# Side-chain swaps in a minibinder against a HIT domain-containing protein

The target was a eukaryotic HIT (histidine triad) domain-containing protein, of which the sequence used may represent one domain.

Target sequence: MSEEPKELTLFEKIANHTIPSDMVYEDDLCCAFKDINPCAPVHIIVVPKVCDGLTQLRYMREDQEQLVGHLMRVVGIVAMQQHLEPGYRVVINDGPDAQQTVLHLHIHVIGGKKCGWPPV

The site combined helical residues Leu10, Lys13 and Ile14, strand residues Phe33, Lys34 and Ile45, and loop residues Thr9, His17 through Asp22, Asp35 through Asn37, Thr101 and Val102. It thus mixed hydrophobic side chains with polar groups and charges.

The binder was an 87-residue miniprotein that started as: QHYSKKKVKKYLKELKKMRKNMYKLAAKNGFNEEDMLILRYFLKALEKAIKAGKSVDEIIEKFEKWVEDLGADDMKKELKKFKKALQ

Predicted starting complex, target first:
């Protein structure tokens, strides 16, 4: 008997629709949905559907480069769909100093307002 | 499955009561950040469906399963109370 996968991440559960979300994009590899605690008029999360050890950017394997490249392409698609032509900020948090809480790679797309500078 | 305007108003009031109680119970149960996020996704989905006059049955079913998997009996009772108030 194959071993049952352990607990799925929050984002895997959103991606497989066991937890509902405001999903704005979905393909075979990834999905994008509204952040539940938005910091701007547009705040979208882009995630791969399967974590596959990619809990953080620091753990990206060479064979995941095309996947992550696709995620970045989807960031651009979603930004245009959300009417972020004036500009947007893309954030990936890695580790506790970045206040990463879900150990599943996720990309924030933030816009709909003038973002602050410096970034922090 | 559309709810009447009167039912939407009633159900949003009931949702507000349940949301307040669920946050208290989450604090009592020591929810970590990820479980707090899951709770918020369920509550938001209920609010959106009710505002749109759409059935909440599928959302409640998924919410019940999640609460059961947590073993949070107090939250299970709260969700059952909400479900009954919608009848």
């Amino acid at each position: 008997m194959s071993e049952e996968p352990k607990e799925l991440t929050l984002f895997e559960k959103i991606a497989n629709h066991t937890i509902p979300s405001d999903m704005v994009y979905e393909d075979d590899l990834c999905c994008a949905f509204k952040d539940i605690n938005p910091c701007a008029p547009v705040h979208i999360i882009v995630v791969p559907k399967v974590c596959d050890g990619l809990t953080q950017l620091r753990y990206m394997r060479e064979d995941q480069e095309q996947l992550v490249g696709h995620l970045m392409r989807v960031v651009g698609i979603v930004a245009m769909q959300q009417h972020l032509e004036p500009g947007y900020r893309v954030v990936i948090n890695d580790g506790p100093d970045a206040q990463q809480t879900v150990l599943h790679l996720h990309i924030h797309v933030i816009g709909g307002k003038k973002c602050g500078w410096p970034p922090v | 499955q559309h709810y009447s305007k009167k039912k939407v108003k009633k159900y949003l009031k009931e949702l507000k009561k349940m949301r307040k109680n669920m946050y208290k119970l989450a604090a009592k149960n020591g929810f970590n950040e990820e479980d707090m996020l899951i709770l918020r996704y369920f509550l938001k989905a209920l609010e959106k469906a009710i505002k749109a006059g759409k059935s909440v049955d599928e959302i409640i079913e998924k919410f019940e399963k999640w609460v059961e998997d947590l073993g949070a009996d107090d939250m299970k009772k709260e969700l059952k109370k909400f479900k009954k108030a919608l009848q």

Its second helix supplied most of the starting interface, from Glu33 to Lys48, and its third helix added Lys62. Each step applied one or more swaps to the parent sequence, meaning the best design up to that point. All structures and effects came from computationally predicting the complexes and comparing their interfaces, and none was measured.

Step 1. Four binder swaps were made together: glutamate 33 to tyrosine, isoleucine 38 to valine, tyrosine 41 to glutamine and lysine 62 to glutamine. The set was predicted to be severely damaging. In the parent sequence, Tyr41 lay against the target's Leu10, Ile14, Ile19, Ser21, Phe33 and Ile36, while Glu33, Ile38 and Lys62 met the target's Thr101, Ile19 and His17, respectively. The variant could not be placed reliably, so its contacts were unknown. Replacing an aromatic ring with a polar amide on such a hydrophobic patch was a plausible cause, although no swap was tested alone.

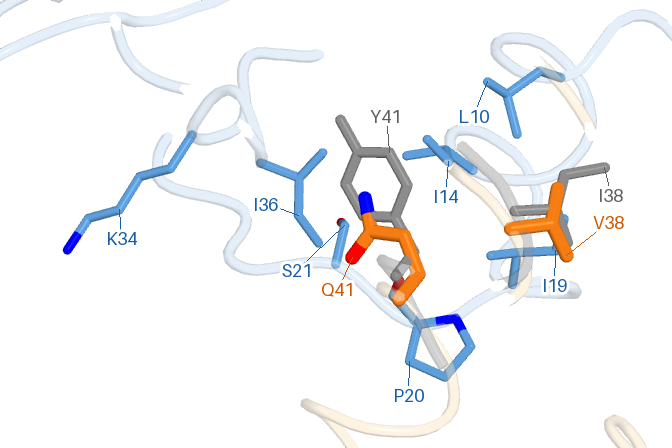
Tyrosine 41 to glutamine and isoleucine 38 to valine, with old side chains in gray, new ones in orange, and target residues including Leu10, Ile14, Ile19 and Ile36 in blue. Throughout, dashed lines are the polar contacts of just the one model drawn; the discussion ignores those that don't recur across predictions.

Step 2. Swapping lysine 48 to arginine, in the binder's second helix, was predicted to be tolerated, with no appreciable change. The lysine had formed a salt bridge with the target's Asp22. Arginine still rested against that residue but exchanged the salt bridge for a hydrogen bond to the target's Ser21 backbone. One polar interaction apparently offset the other, and lysine stayed.

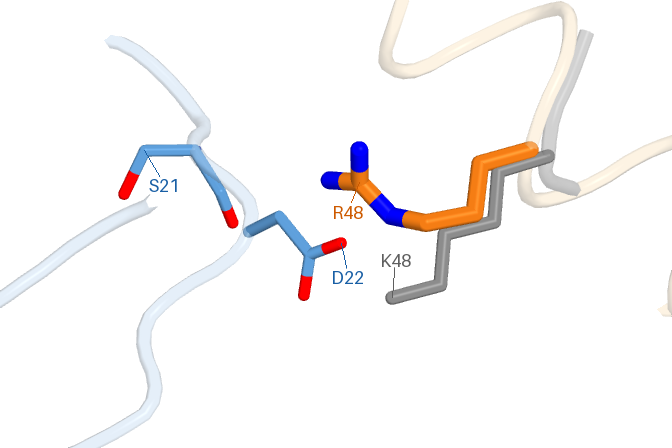
Lysine 48 to arginine, beside the target's Ser21 and Asp22.

Step 3. One turn earlier in the helix, lysine 44 to arginine was predicted to be neutral. Both side chains leaned on the target's Ile36, as the hydrocarbon stems of long basic residues often do, and arginine added a salt bridge to the target's Asp22. That brought no clear benefit, perhaps because exposed charges are already well satisfied by water. The swap was not adopted at this step.

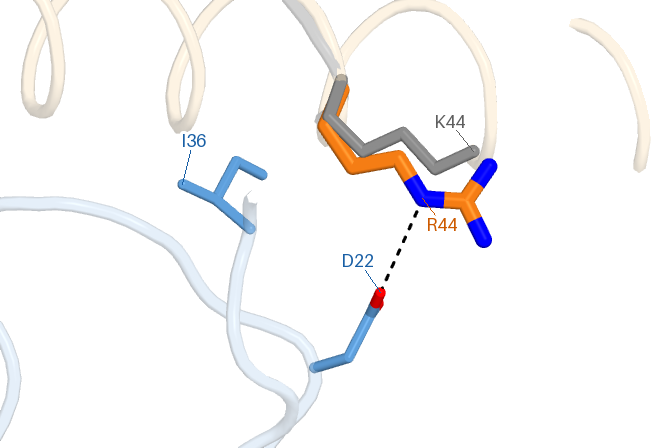
Lysine 44 to arginine, with the target's Asp22 and Ile36.

Step 4. The swap of glutamate 34 to proline, early in the second helix, was predicted to be damaging. Glutamate had touched the target's Leu10 and hydrogen-bonded to its backbone. Proline, whose side chain cannot form hydrogen bonds, made no lasting contact, and the binder's Tyr41 also lost touch with Leu10. This suggested that the glutamate helped seat the helix against that part of the target.

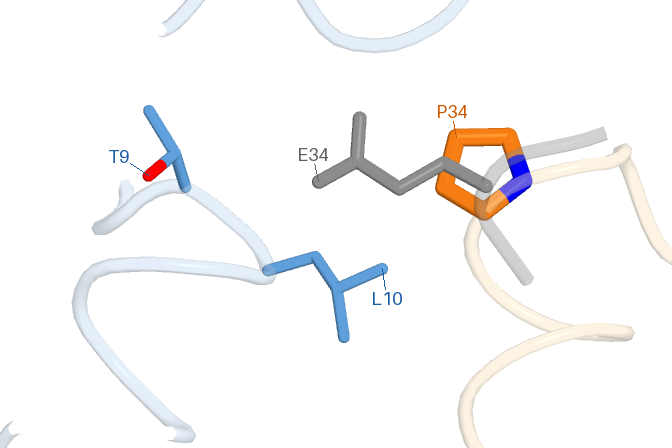
Glutamate 34 to proline, near the target's Thr9 and Leu10.

Step 5. This step combined glutamate 33 to aspartate, arginine 40 to proline, tyrosine 41 to phenylalanine and phenylalanine 42 to leucine, all in the second helix. The predicted effect was damaging. The shorter Asp33 no longer held the target's Thr101. Pro40 lost the hydrogen bond to the target's Asn37 and only grazed Ile36, while Leu42 kept the target's Pro20 but lost Ile19. Phe41 preserved the tyrosine's packing. The losses elsewhere, or proline's tendency to disrupt a helix, could have explained the result, but their shares could not be separated.

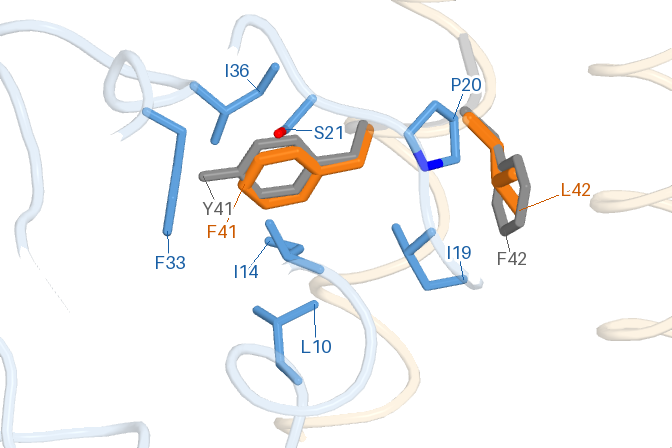
Tyrosine 41 to phenylalanine and phenylalanine 42 to leucine, with target residues including Ile14, Ile19, Pro20 and Phe33.

Step 6. Made alone, phenylalanine 42 to aspartate was predicted to be severely damaging. The binder's ring had covered the target's Ile19 and Pro20, whereas aspartate merely brushed Pro20. The likely cost was both the loss of hydrophobic packing and the arrival of a negative charge beside nonpolar side chains that could not compensate it.

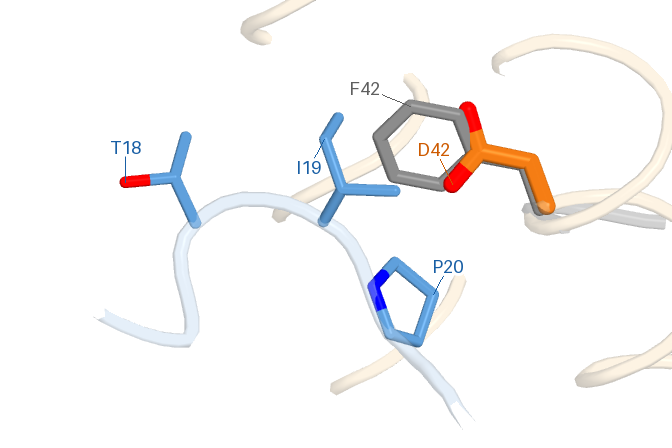
Phenylalanine 42 to aspartate, facing the target's Thr18, Ile19 and Pro20.

Step 7. For arginine 40 to histidine in the binder, the prediction was a damaging effect. Histidine retained the packing against the target's Ile36 but lost the hydrogen bond to its neighbor Asn37. The shorter, stiffer side chain probably could not deliver a donor far enough, so the starting design remained the parent sequence.

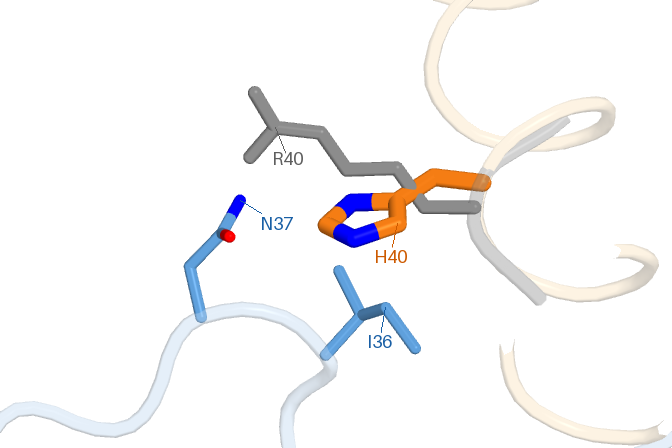
Arginine 40 to histidine, next to the target's Ile36 and Asn37.

Step 8. The binder received arginine 40 to lysine, lysine 44 to arginine, alanine 45 to glycine and lysine 62 to asparagine. Together they were predicted to be advantageous, and all four entered the parent sequence. Lys40 preserved the packing against the target's Ile36 and the hydrogen bond to Asn37. Arg44 stayed on Ile36, and Gly45 gave up most of alanine's contact with the target's Pro20. On the third helix, Asn62 settled against the target's Thr18 and bonded to its backbone, where lysine had bonded to that of His17. Unchanged binder residues gained too: Glu33 hydrogen-bonded to the target's Thr101, Glu34 reached Val102, and Tyr41 bonded to the target's Lys34 backbone. The binder may have shifted into a closer fit, but no single swap could be credited.

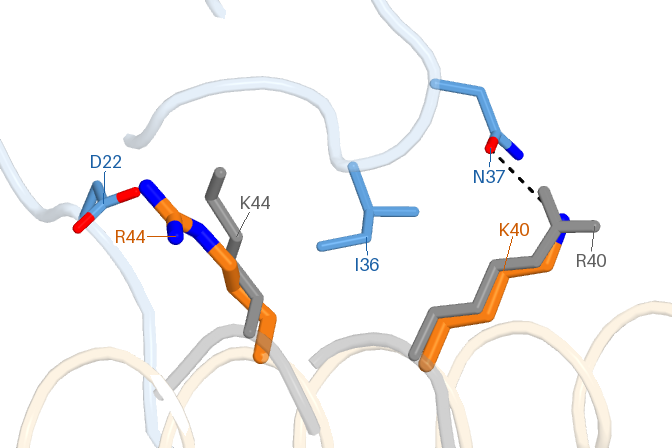
Arginine 40 to lysine and lysine 44 to arginine, with the target's Asp22, Ile36 and Asn37.

Step 9. In the second helix, isoleucine 38 to alanine was predicted to be advantageous and was carried forward. Isoleucine had pressed against the target's Leu10 and Ile19, which alanine only skimmed, and the hydrogen bond from the binder's Glu33 to the target's Thr101 disappeared. These contacts did not explain the gain. Relief of crowding, or alanine's greater preference for helices, was a possible reason.

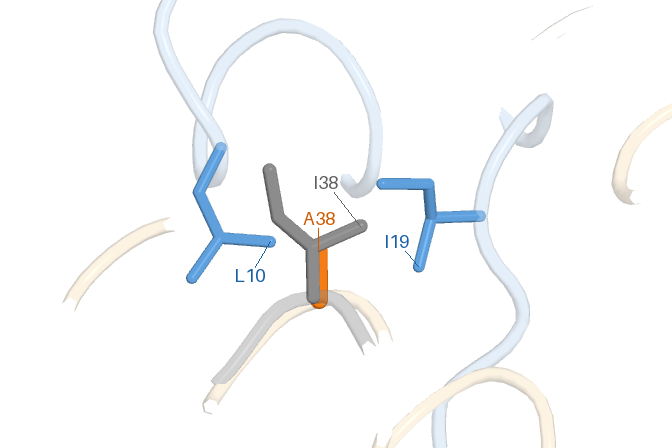
Isoleucine 38 to alanine, near the target's Leu10 and Ile19.

Step 10. Lysine 48 to arginine recurred in the updated parent sequence and was predicted to be tolerated, without benefit. Arginine again traded the salt bridge with the target's Asp22 for a bond to the Ser21 backbone. The binder's Glu33 regained its bond to the target's Thr101, but Arg44 lost a salt bridge that it had by then formed with Asp22. The changes seemed to cancel, and lysine was retained.

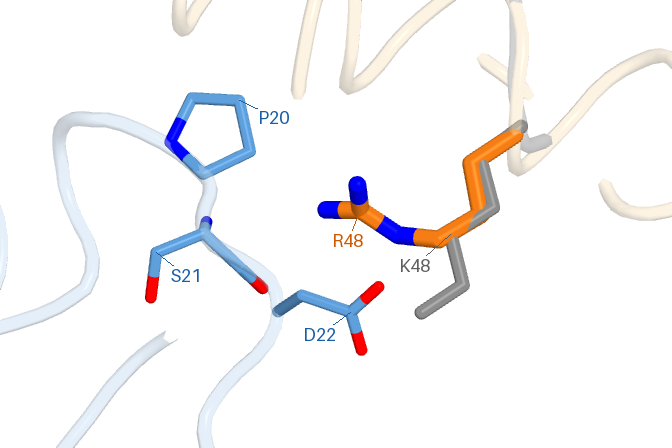
Lysine 48 to arginine, alongside the target's Pro20, Ser21 and Asp22.

Step 11. A charge reversal in the binder's first helix, lysine 10 to glutamate, was predicted to be neutral. Neither side chain had a persistent contact with the target, which probably explained why the sign of the charge mattered so little. The parent sequence was unchanged.

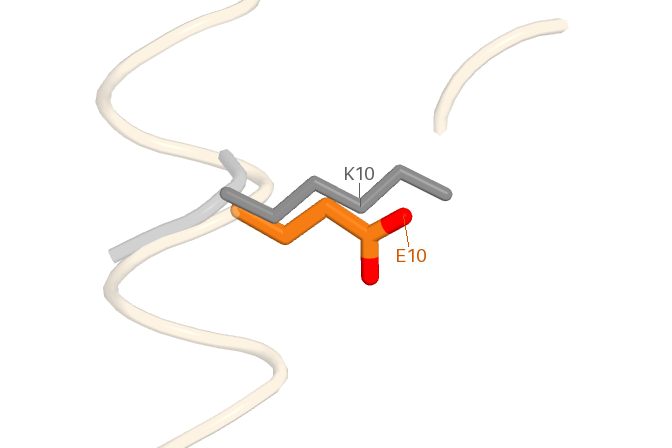
Lysine 10 to glutamate in the binder, with no target residue near enough to draw.

Step 12. Changing aspartate 57 to glutamate in the third helix was predicted to make no real difference. The swap kept the negative charge and added a methylene group at a position that engaged the target neither before nor after. It was not retained.

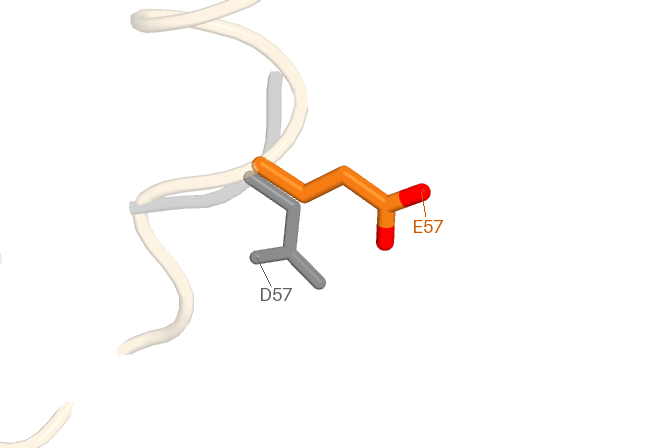
Aspartate 57 to glutamate, too far from the target for any of its residues to appear.

Step 13. Lysine 24 to arginine, in the first helix, was predicted to be tolerated but offered no advantage and was set aside. Arginine can donate more hydrogen bonds than lysine, yet neither found a stable partner on the target from this position.

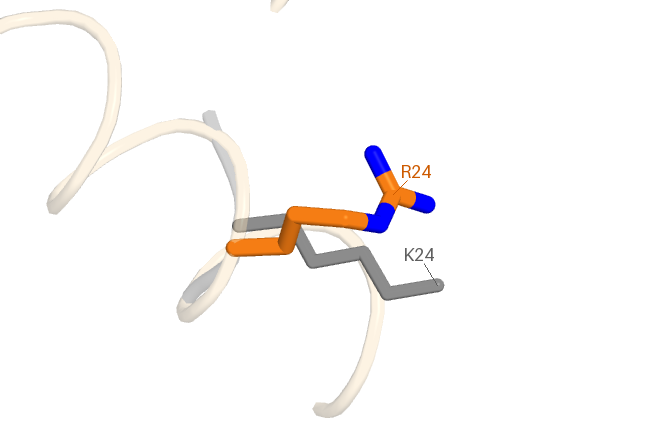
Lysine 24 to arginine, with no target residue within drawing range.

Step 14. Back in the second helix, leucine 37 to methionine was predicted to be neutral. Leucine had contacted the target's Leu10, and the longer, flexible methionine also reached Phe11, Ile36 and Val102. The extra contacts may have been too light to matter. Touching more residues did not by itself improve the design, and leucine stayed.

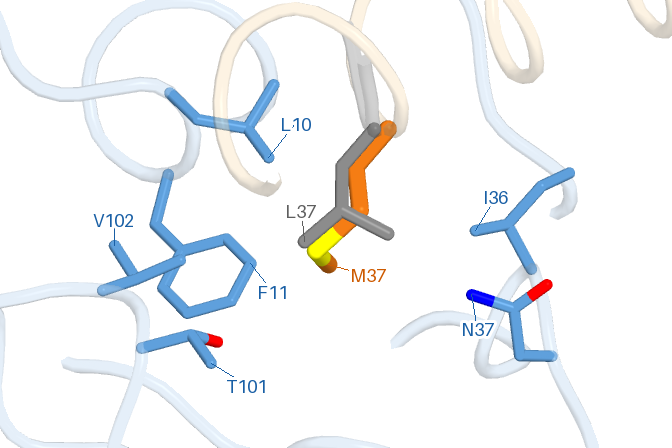
Leucine 37 to methionine, among target residues including Leu10, Phe11, Ile36 and Val102.

Step 15. Glutamate 34 to serine, alanine 38 to leucine, phenylalanine 42 to arginine and isoleucine 59 to phenylalanine were jointly predicted to be severely damaging. In the parent sequence, Glu34 had held the target's Leu10 and Val102, Ala38 had skimmed Leu10 and Ile19, Phe42 had covered Ile19 and Pro20, and Ile59 had met Pro20 from the third helix. No trustworthy arrangement emerged for the variant. A charge at position 42, bulk at 38 and loss of Glu34 were all reasonable suspects given earlier steps, though none was isolated here.

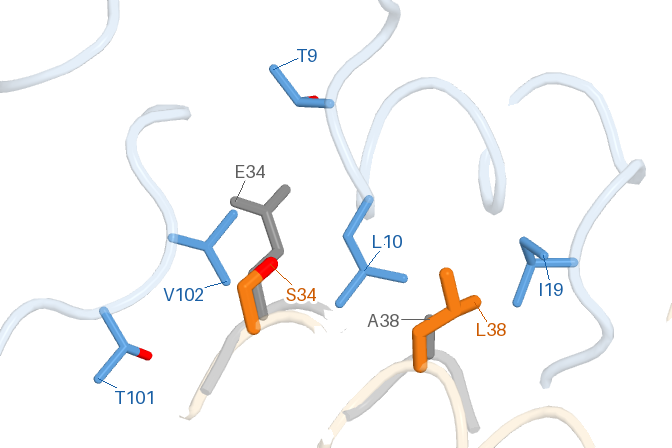
Glutamate 34 to serine and alanine 38 to leucine, with target residues including Leu10, Ile19 and Val102.

Step 16. The second helix took glutamate 34 to aspartate, leucine 37 to phenylalanine, phenylalanine 42 to isoleucine and arginine 44 to glutamine. A strongly damaging effect was predicted, and the binder's placement was too uncertain to read new contacts. Aspartate might have fallen short of the target's Leu10 backbone, and uncharged glutamine could not keep the salt bridge to the target's Asp22. The reshaped hydrophobic residues might also have fitted poorly against the target's Leu10, Ile19 and Pro20. The cause remained unresolved.

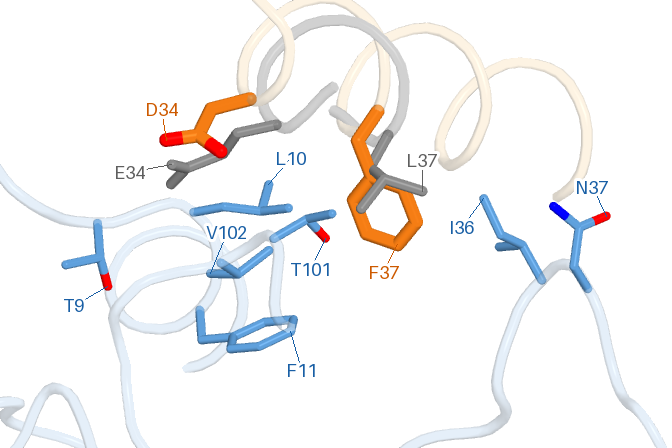
Glutamate 34 to aspartate and leucine 37 to phenylalanine, near target residues including Leu10, Phe11, Ile36 and Val102.

Step 17. The combination of lysine 40 to asparagine, tyrosine 41 to tryptophan, asparagine 62 to leucine and tryptophan 66 to glutamate was predicted to be severely damaging. Packing largely survived, but Asn40 lost the hydrogen bond to the target's Asn37, Trp41 lacked tyrosine's bonds to the target backbone at Lys34 and Ile36, and Leu62 could not bond to the target's Thr18. On the third helix, Glu66 gained a salt bridge with the target's Lys13, which tryptophan had scarcely reached. The pattern suggested that the lost hydrogen bonds collectively outweighed the new charge pair.

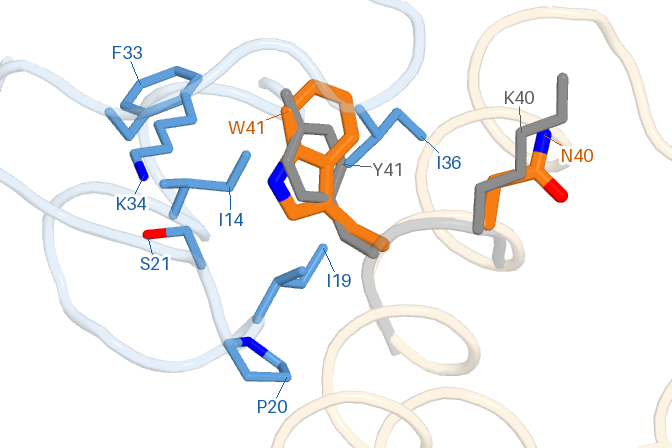
Tyrosine 41 to tryptophan and lysine 40 to asparagine, with target residues including Ile14, Phe33, Lys34 and Ile36.

The best design was the parent sequence from step 9, carrying isoleucine 38 to alanine, arginine 40 to lysine, lysine 44 to arginine, alanine 45 to glycine and lysine 62 to asparagine. It was predicted to be far better than the start, and its interface was modelled with confidence.

Final sequence: QHYSKKKVKKYLKELKKMRKNMYKLAAKNGFNEEDMLALKYFLRGLEKAIKAGKSVDEIIENFEKWVEDLGADDMKKELKKFKKALQ

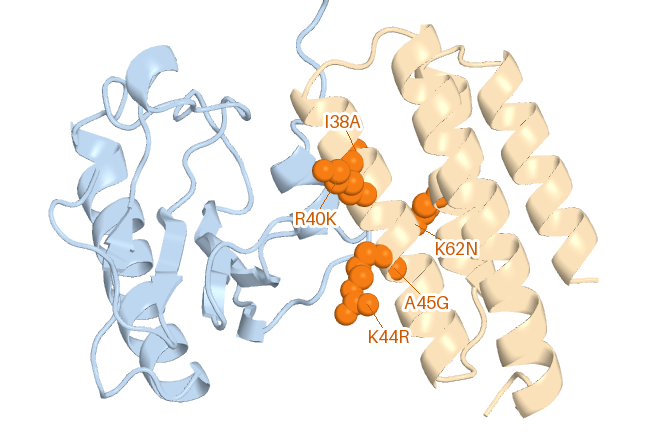
The final complex, with the target in pale blue, the binder in pale orange and side chains that differ from the start as orange spheres.

Against this target, the predictions favored a helix with an aromatic center. The binder's Tyr41 spanned the hydrophobic patch while bonding to the target backbone at Lys34 and Ile36, and Phe42 covered the target's Ile19 and Pro20. Hydrophobic Leu37 and Ile59 flanked this pair, and a small alanine was preferred to isoleucine at position 38.

Around that center, the favored binder had polar side chains of suitable reach: Glu34 for the target's Leu10 backbone, a long donor such as Lys40 for Asn37, Asn62 for the Thr18 backbone, and lysine or arginine at positions 44 and 48 near the target's Asp22. Swaps away from the interface made little difference. The predictions most directly disfavored aspartate at binder position 42, proline at 34 and histidine at 40, and they also went against every combination that replaced Tyr41 or Phe42.